The target was the UPF0235 protein BurJ1DRAFT_4417 from Burkholderiales.

Target sequence: MRQSNKLSTAPGANPTWLRADGPAACVLDVSVVPGAKRSELAGLHDGALRIKLAAPPVDGKANAALEKLLAQWLDLPQRDVQLLRGQTSRRKTLRVQAAAETVQAAITARLPARGDAAMTTDQE

Starting binder sequence: MSEAERILERLFEAIVEEVARMRRALSPEEREQYRFELATYLALEFERRAEELVREARRRGDRELARELVRAYKAFRRSFARHVARRLGLIA

Predicted starting complex, target first:
Amino acid sequence: MRQSNKLSTAPGANPTWLRADGPAACVLDVSVVPGAKRSELAGLHDGALRIKLAAPPVDGKANAALEKLLAQWLDLPQRDVQLLRGQTSRRKTLRVQAAAETVQAAITARLPARGDAAMTTDQE
Amino acid sequence: MSEAERILERLFEAIVEEVARMRRALSPEEREQYRFELATYLALEFERRAEELVREARRRGDRELARELVRAYKAFRRSFARHVARRLGLIA
Repeated sequence: MRQSNKLSTAPGANPTWLRADGPAACVLDVSVVPGAKRSELAGLHDGALRIKLAAPPVDGKANAALEKLLAQWLDLPQRDVQLLRGQTSRRKTLRVQAAAETVQAAITARLPARGDAAMTTDQE
Repeated sequence: MSEAERILERLFEAIVEEVARMRRALSPEEREQYRFELATYLALEFERRAEELVREARRRGDRELARELVRAYKAFRRSFARHVARRLGLIA
């Protein structure tokens, strides 16, 4: 849903991949594709954030790389992003020490734009 | 701080104030119901208006400002969590 000019008066849809856990923390669901050339947010997959991850497909290294990547994206110390479930699964759940609103806004800003060339290409 | 960076910071602050005003107009129950939509609005509206500023600069032939705005926007986006967290008290 992209809505550029108006706030909806209906209740906002809760994201399928994010829930608040008190005022200063939240829980994320992600689906990881390891072995990528570079790490990137790749939209949604089955209700989770799809993340392509530049890390070898070895559980400990991929898990640490995911925690580090999300901490970098959210401007947090790495200890504030903690894998809770899915140590050996592509589907993972993490706890993040940031307000859900901050995480929602930051992830939304990183989602791929709808093909608008103004920001996605260098035009002279 | 470059002109483009100042422009984008002013833009972000303006949208934060709009969101804060929208939030103040809601009941406590509505604030909880719309919390994610308000956060989404902030991010999407910043992108939309930044894109419009780039297009305007290109229409004027100000190619240097257009390039600087794109560069500054991408940097702002990389640090978006920090920018939002600094204003969280107004919008959450």

Every structure and outcome here was computed by prediction, and nothing was measured in a laboratory.

## Mutant 1: R35G

R35G was predicted to diminish binding sharply relative to the starting binder, which served as the template (the best design so far). R35, in the binder's second helix, had packed against target E101 and formed a salt bridge with it. Glycine can do neither and also tends to destabilize helices, so either effect may explain why the mutant could not be placed reliably on the target.

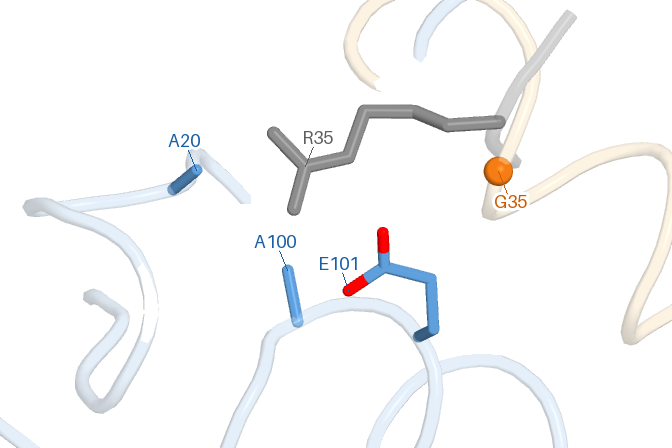
R35G overlaid on the template's pose near target A20, A100 and E101, with the old side chain gray, the new one orange and target residues blue. Only one of the repeated predictions is pictured each time, with dashes for its possible hydrogen bonds; the text goes by what most predictions agree on, which may be fewer bonds.

## Mutant 2: R35N+R78E

Combining R35N with R78E was also predicted to diminish binding greatly, and no dependable complex emerged. Asparagine is too short and lacks the charge to replace the salt bridge to target E101. R78, in the third helix, had hydrogen-bonded to target R110 through its backbone, which glutamate could in principle still do. Losing the bridge would fit both mutants at position 35, although R78E may have contributed.

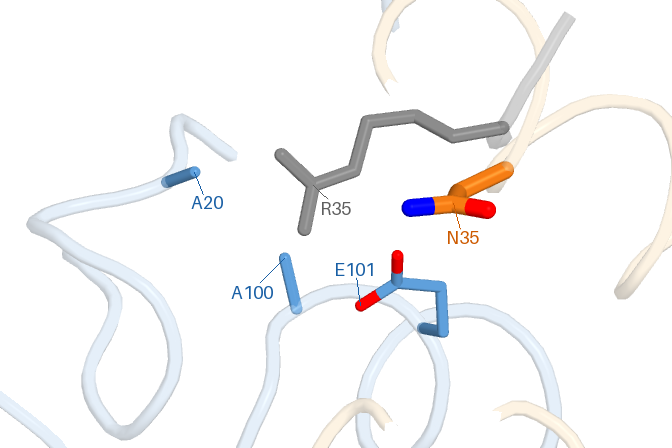
R35N overlaid on the template's pose, beside target A20, A100 and E101.

## Mutant 3: F36S

The prediction for F36S was a steep drop in binding. From the second helix, F36 had rested against target N14, P15, L18, A100 and Q104, bridging parts of the chain that are far apart in sequence. A small, polar serine probably left that space unfilled, and the mutant's position on the target became uncertain.

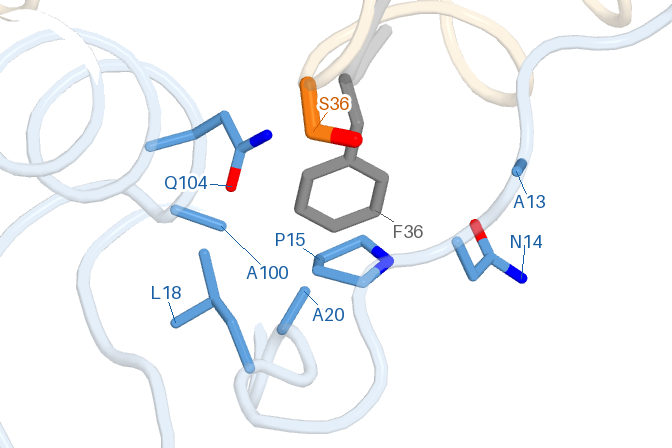
F36S superimposed on the template's pose among target N14, P15, L18, A100 and Q104.

## Mutant 4: R58H+R63W

Together, R58H and R63W were predicted to diminish binding severely. Both arginines had held the target's C-terminal end: R58, in the second helix, hydrogen-bonded to the backbone of A118 and touched Q123, while R63, in the third, bonded to the backbone of E124. Rigid rings may be poor substitutes for such long, flexible donors, but the unresolved complex did not show which mutation mattered.

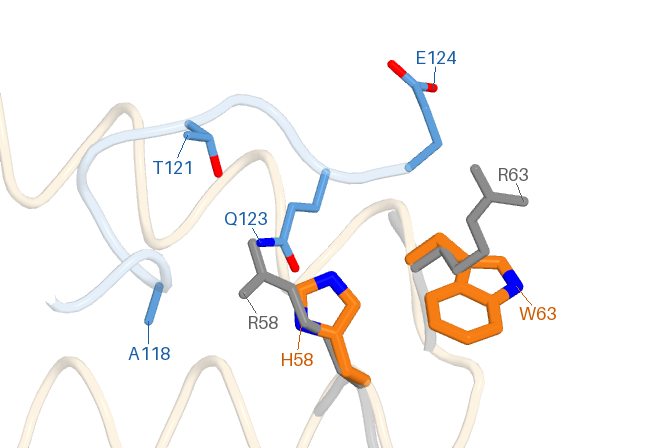
R58H+R63W laid onto the template's pose, with target A118, T121, Q123 and E124.

## Mutant 5: E45R+R82I

A large loss of predicted binding followed E45R+R82I. E45, in the second helix, had no lasting contact with the target, whereas R82, in the third, formed a salt bridge with target D75. Isoleucine cannot pair with a carboxylate, a plausible reason that no trustworthy arrangement was found. The charge reversal at position 45 could also have disturbed the binder itself.

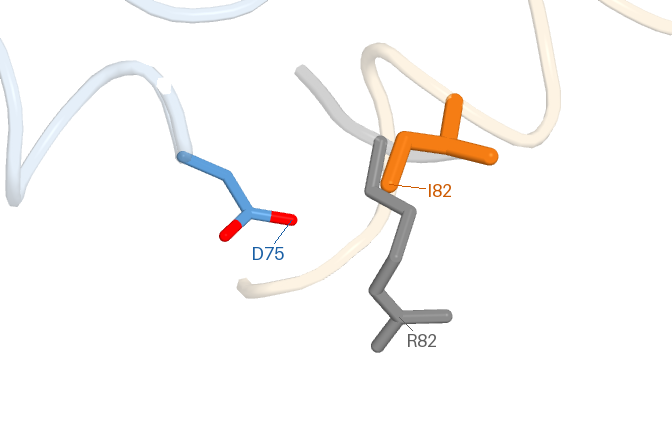
R82I next to target D75.

## Mutant 6: L44N

L44N on its own was predicted to diminish binding substantially. The leucine, in the second helix, had packed against target T108. Asparagine offers less nonpolar surface and is less favorable in a helix, which may be why the model no longer settled on a binding mode.

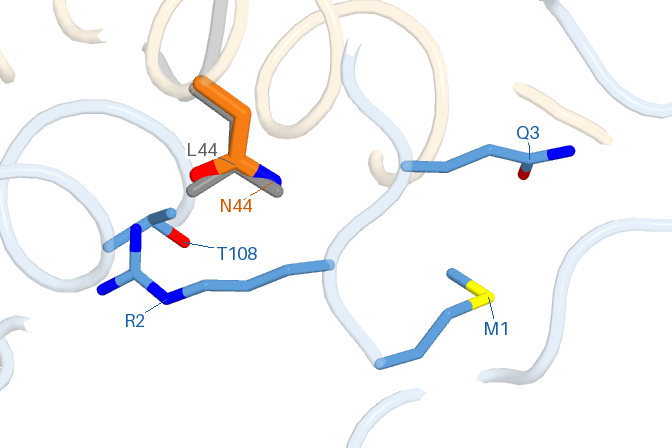
L44N overlaid on the template's pose near target M1, R2, Q3 and T108.

## Mutant 7: Q33E+E51R

With Q33E+E51R, both in the second helix, predicted binding fell a long way. Position 33 made no stable target contact before or after. E51 had lain against target D116, A118 and M119, despite sharing the negative charge of D116. Arginine removed that repulsion but kept only the contact with M119, and binder E37 also slipped off target S8. Reversing an apparently unfavorable charge was not enough in this pair, perhaps because packing was lost or because Q33E carried its own cost.

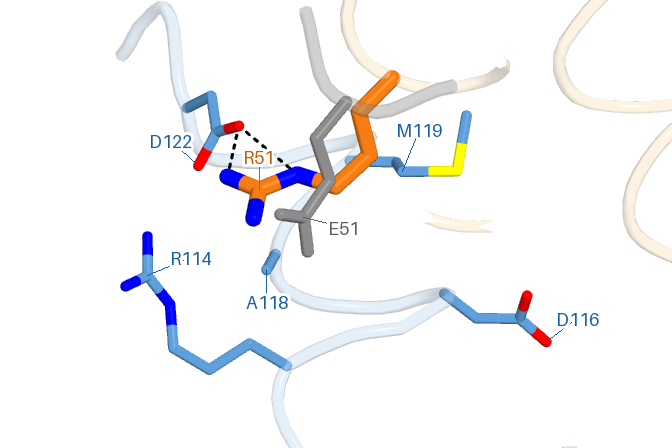
E51R with target R114, D116, A118, M119 and D122.

## Mutant 8: A85M

A85M was predicted to diminish binding heavily. The alanine, in the third helix, had only grazed target T102. Light contact does not necessarily mean spare room: the longer methionine may have crowded the start of that target helix, though the modelled complex was too uncertain to confirm a clash.

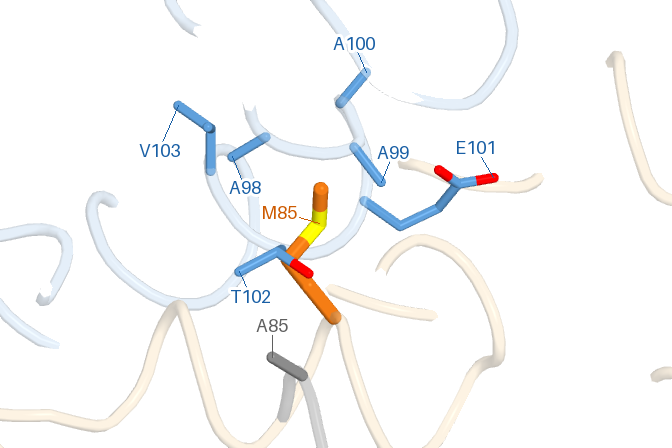
A85M superimposed on the template's pose beside target A99, A100, E101 and T102.

## Mutant 9: R58E+A92G

Binding was expected to diminish markedly with R58E+A92G. Glutamate cannot donate the hydrogen bond that R58 made to the backbone of target A118, and it brings negative charge toward an acidic tail. Glycine removed the methyl group of A92, the binder's last residue, which had touched target E101. Either change could account for the lack of a well-defined complex.

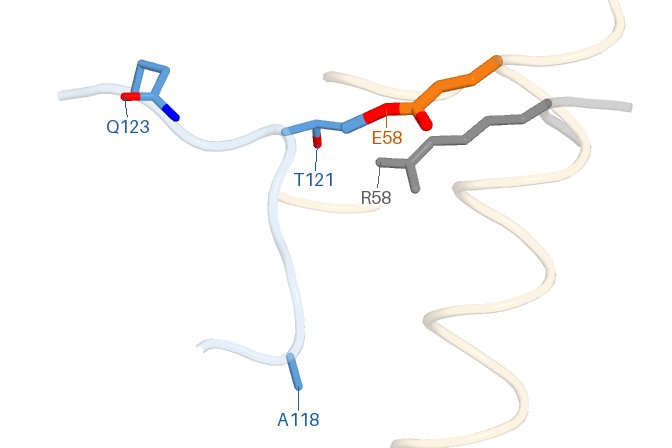
R58E near target A118, T121 and Q123.

## Mutant 10: T40S+L44E

The pair T40S+L44E was predicted to diminish binding drastically and gave no credible placement. T40, one helical turn from L44, had hydrogen-bonded to target Q104, and serine keeps a hydroxyl that might do the same. Glutamate, however, put a charge where leucine had met target T108. Taken with L44N, this suggested that position 44 prefers a nonpolar side chain, without excluding a cost from T40S.

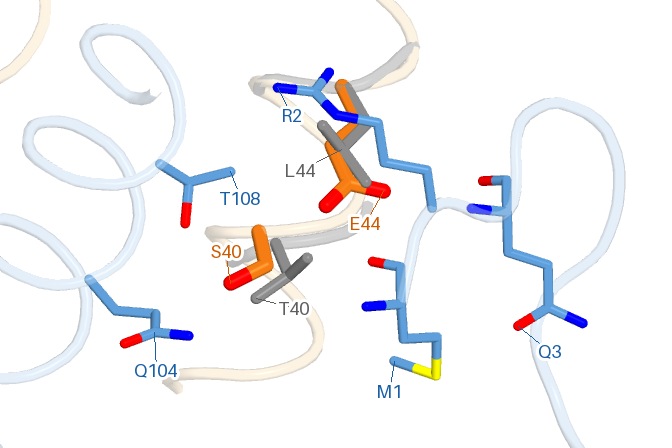
T40S+L44E laid onto the template's pose, with target Q104 and T108 and the N-terminal M1, R2 and Q3.

## Mutant 11: Q33R+E37D

Q33R+E37D led to much weaker predicted binding. Q33 had no persistent partner on the target, while E37, a turn further along the second helix, lay against target L7 and S8 and hydrogen-bonded to the S8 backbone. Aspartate keeps the charge but has less reach and suits helices less well. With no reliable structure for the mutant, these effects could not be separated from those of Q33R.

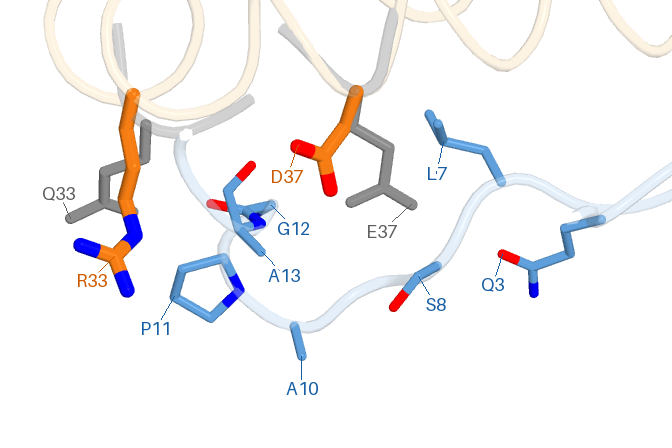
Q33R+E37D overlaid on the template's pose near target Q3, L7, S8 and A10.

## Mutant 12: R58L

Made alone, R58L was predicted to diminish binding strongly, leaving the complex ill defined. Leucine suits a helix, but its side chain cannot hydrogen-bond to the backbone of target A118. Histidine and glutamate had also appeared here in mutants that fared poorly, and all of these results were consistent with a need for arginine's long reach and hydrogen-bond donors.

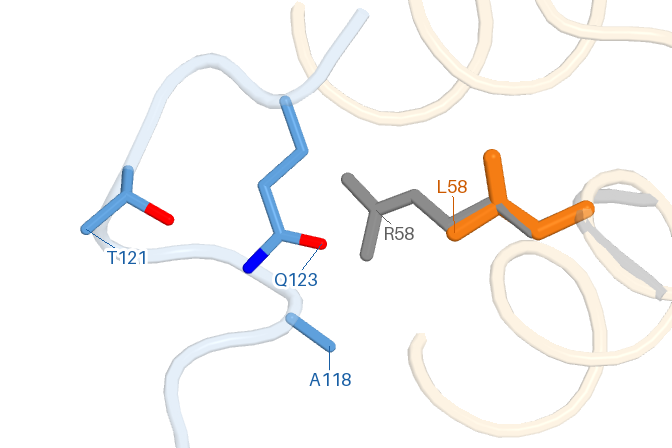
R58L superimposed on the template's pose beside target A118, T121 and Q123.

## Mutant 13: R63L

For R63L, the model predicted a major decline in binding and could not dock the binder with confidence. R63 had packed against the target's last residue, E124, and bonded to its backbone. Like the earlier tryptophan, leucine removed a positive charge near this acidic end, which may have loosened the hold on it.

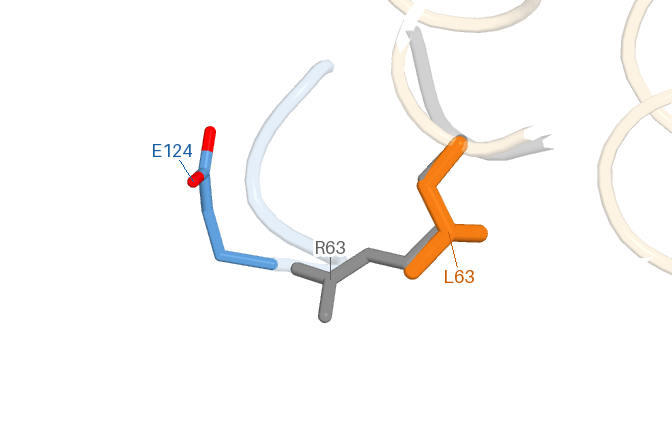
R63L next to target E124.

## Mutant 14: A81W

A81W was predicted to diminish binding by a wide margin. A81, in the third helix, had fitted against target L74 with just a methyl group. The bulky indole probably could not be accommodated there, and no convincing complex remained. As with A85M, enlarging an alanine on this face appeared costly.

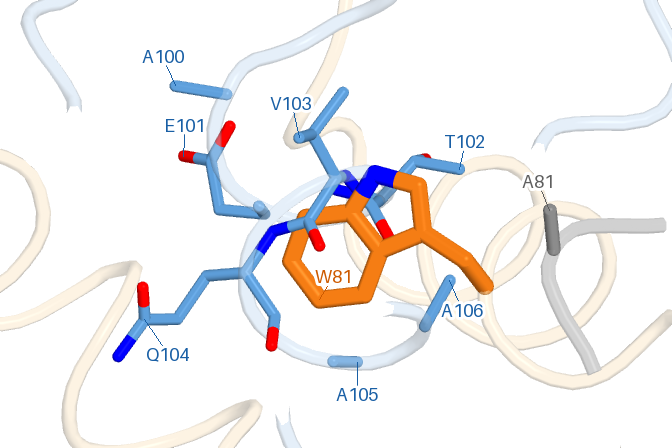
A81W laid onto the template's pose alongside target T102, V103, A105 and A106.

## Mutant 15: A39L+E51H

Predicted binding diminished considerably with A39L+E51H. A39, in the second helix, had nestled against target E101 and Q104, where leucine may have been too large. Histidine replaced the glutamate lying against target D116, A118 and M119. The mutant's orientation was uncertain, and since neither replacement of E51 was made alone, that position's own preference stayed open.

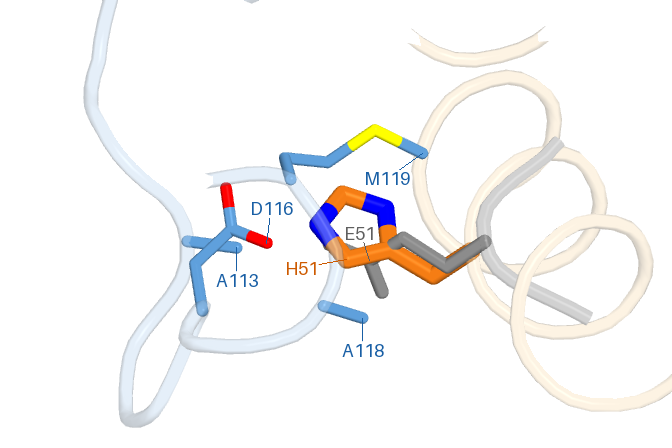
E51H with target A113, D116, A118 and M119.

## Mutant 16: E37Y

The single mutation E37Y was predicted to diminish binding sharply. It placed a large aromatic ring where glutamate had met target L7 and S8, and the model found no secure fit. The ring may have crowded the target's N-terminal segment, although the result could not distinguish added bulk from loss of the glutamate's contacts. The starting binder was still the template.

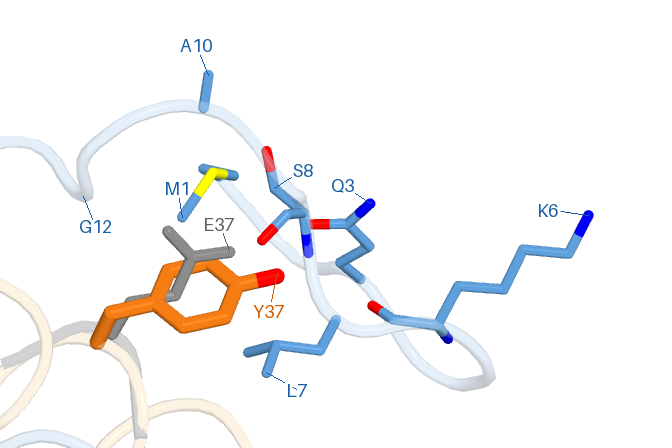
E37Y overlaid on the template's pose near target K6, L7, S8 and A10.

## Mutant 17: V19I+R78K

V19I+R78K was predicted to boost binding, and this mutant became the template. Position 19, in the first helix, made no steady contact with the target as either valine or isoleucine. K78 kept the positive charge and the backbone hydrogen bond to target R110, while binder E37 lost its packing against target S8. These contacts did not explain the gain. Better packing within the binder was one possibility, but neither mutation was tested alone.

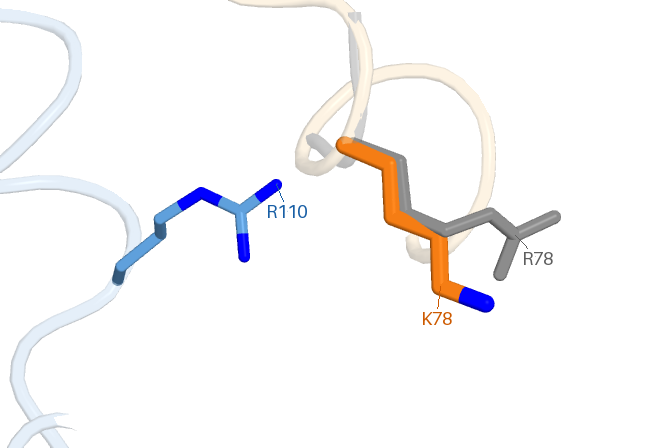
R78K beside target R110.

## Mutant 18: E37A

Added to the new template, E37A was predicted to boost binding further and was carried forward. By then E37 only brushed target L7, A10, P11 and A13, and alanine made no stable contact at all. Elsewhere, binder R58 gained a hydrogen bond to the backbone of target T120. Trading a loosely engaged glutamate for a small, helix-favoring residue may have let the binder settle better. That would fit the poor showing of aspartate and tyrosine, although they were tried on the earlier template.

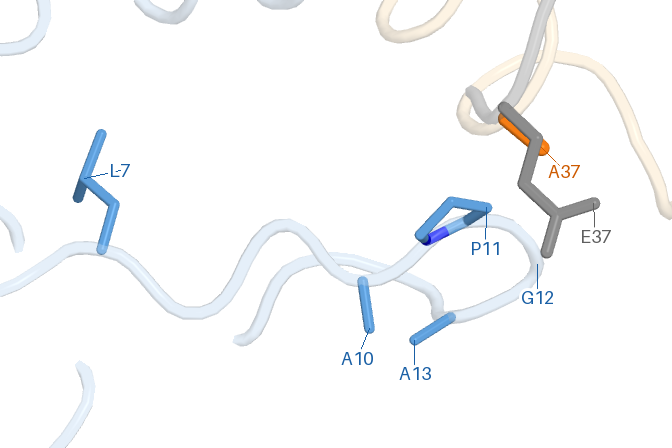
E37A near target L7, A10, P11, G12 and A13.

## Mutant 19: A37L+A50F

A37L+A50F was predicted to diminish binding greatly, so the template was retained. L37 gained only a glancing contact with target A10. A50, also in the second helix, had lightly touched target M119, but phenylalanine found no steady partner. The binder shifted: its E51 and V54 came away from target M119, and its A43 from target A105. Added bulk at either position may have displaced it.

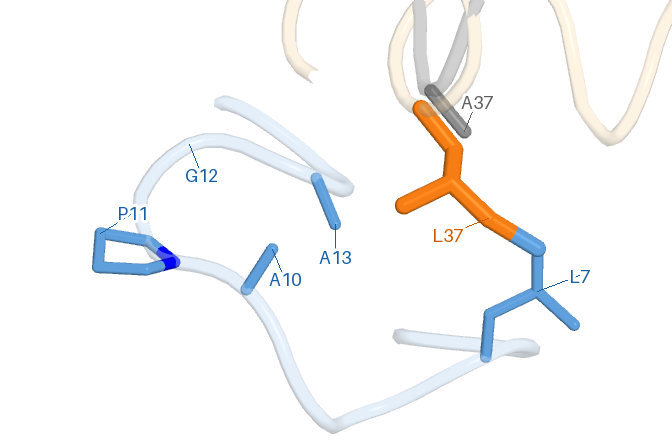
A37L near target L7, A10, P11, G12 and A13.

## What the predictions favor

The best design was mutant 18, carrying V19I+E37A+R78K. It had a confidently modelled interface and was predicted to bind far better than the starting binder.

Final binder sequence: MSEAERILERLFEAIVEEIARMRRALSPEEREQYRFALATYLALEFERRAEELVREARRRGDRELARELVRAYKAFRKSFARHVARRLGLIA

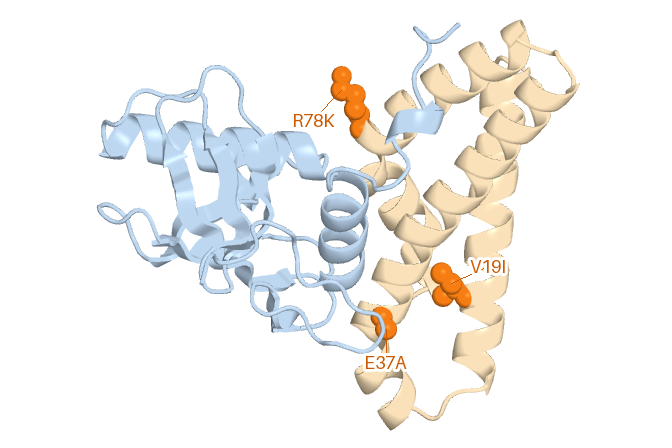
The whole final complex, with the target pale blue, the binder pale orange and the side chains that differ from the start as orange spheres.

The predictions favored close packing of the binder's second and third helices against the target helix running from A100 to R110. Binder A39, A43, L44, F80 and V84 lined that helix, and T40 hydrogen-bonded to target Q104. Single mutations supported a large hydrophobic side chain at binder position 36, reaching target P15 and L18, a nonpolar one at 44, and small ones at 81 and 85.

Around this core, the models favored long, positively charged side chains. Binder R35, R77 and R82 paired with target E101, D116 and D75, respectively. Binder R58 bonded to the backbone of target A118 and T120, and binder K74 to that of target M119, whose side chain was surrounded by binder E51, V54, V70 and Y73. Only R35 and R58 among these were mutated alone. R63 was also worth keeping, since replacing it was costly in the starting binder, although it made no steady contact in the final complex.

The changes to avoid, by these predictions, were removing the arginines at 35, 58 and 63, making 36 or 44 polar, and enlarging the alanines that faced the target. At position 37, a small side chain with no steady contact was favored over the original glutamate.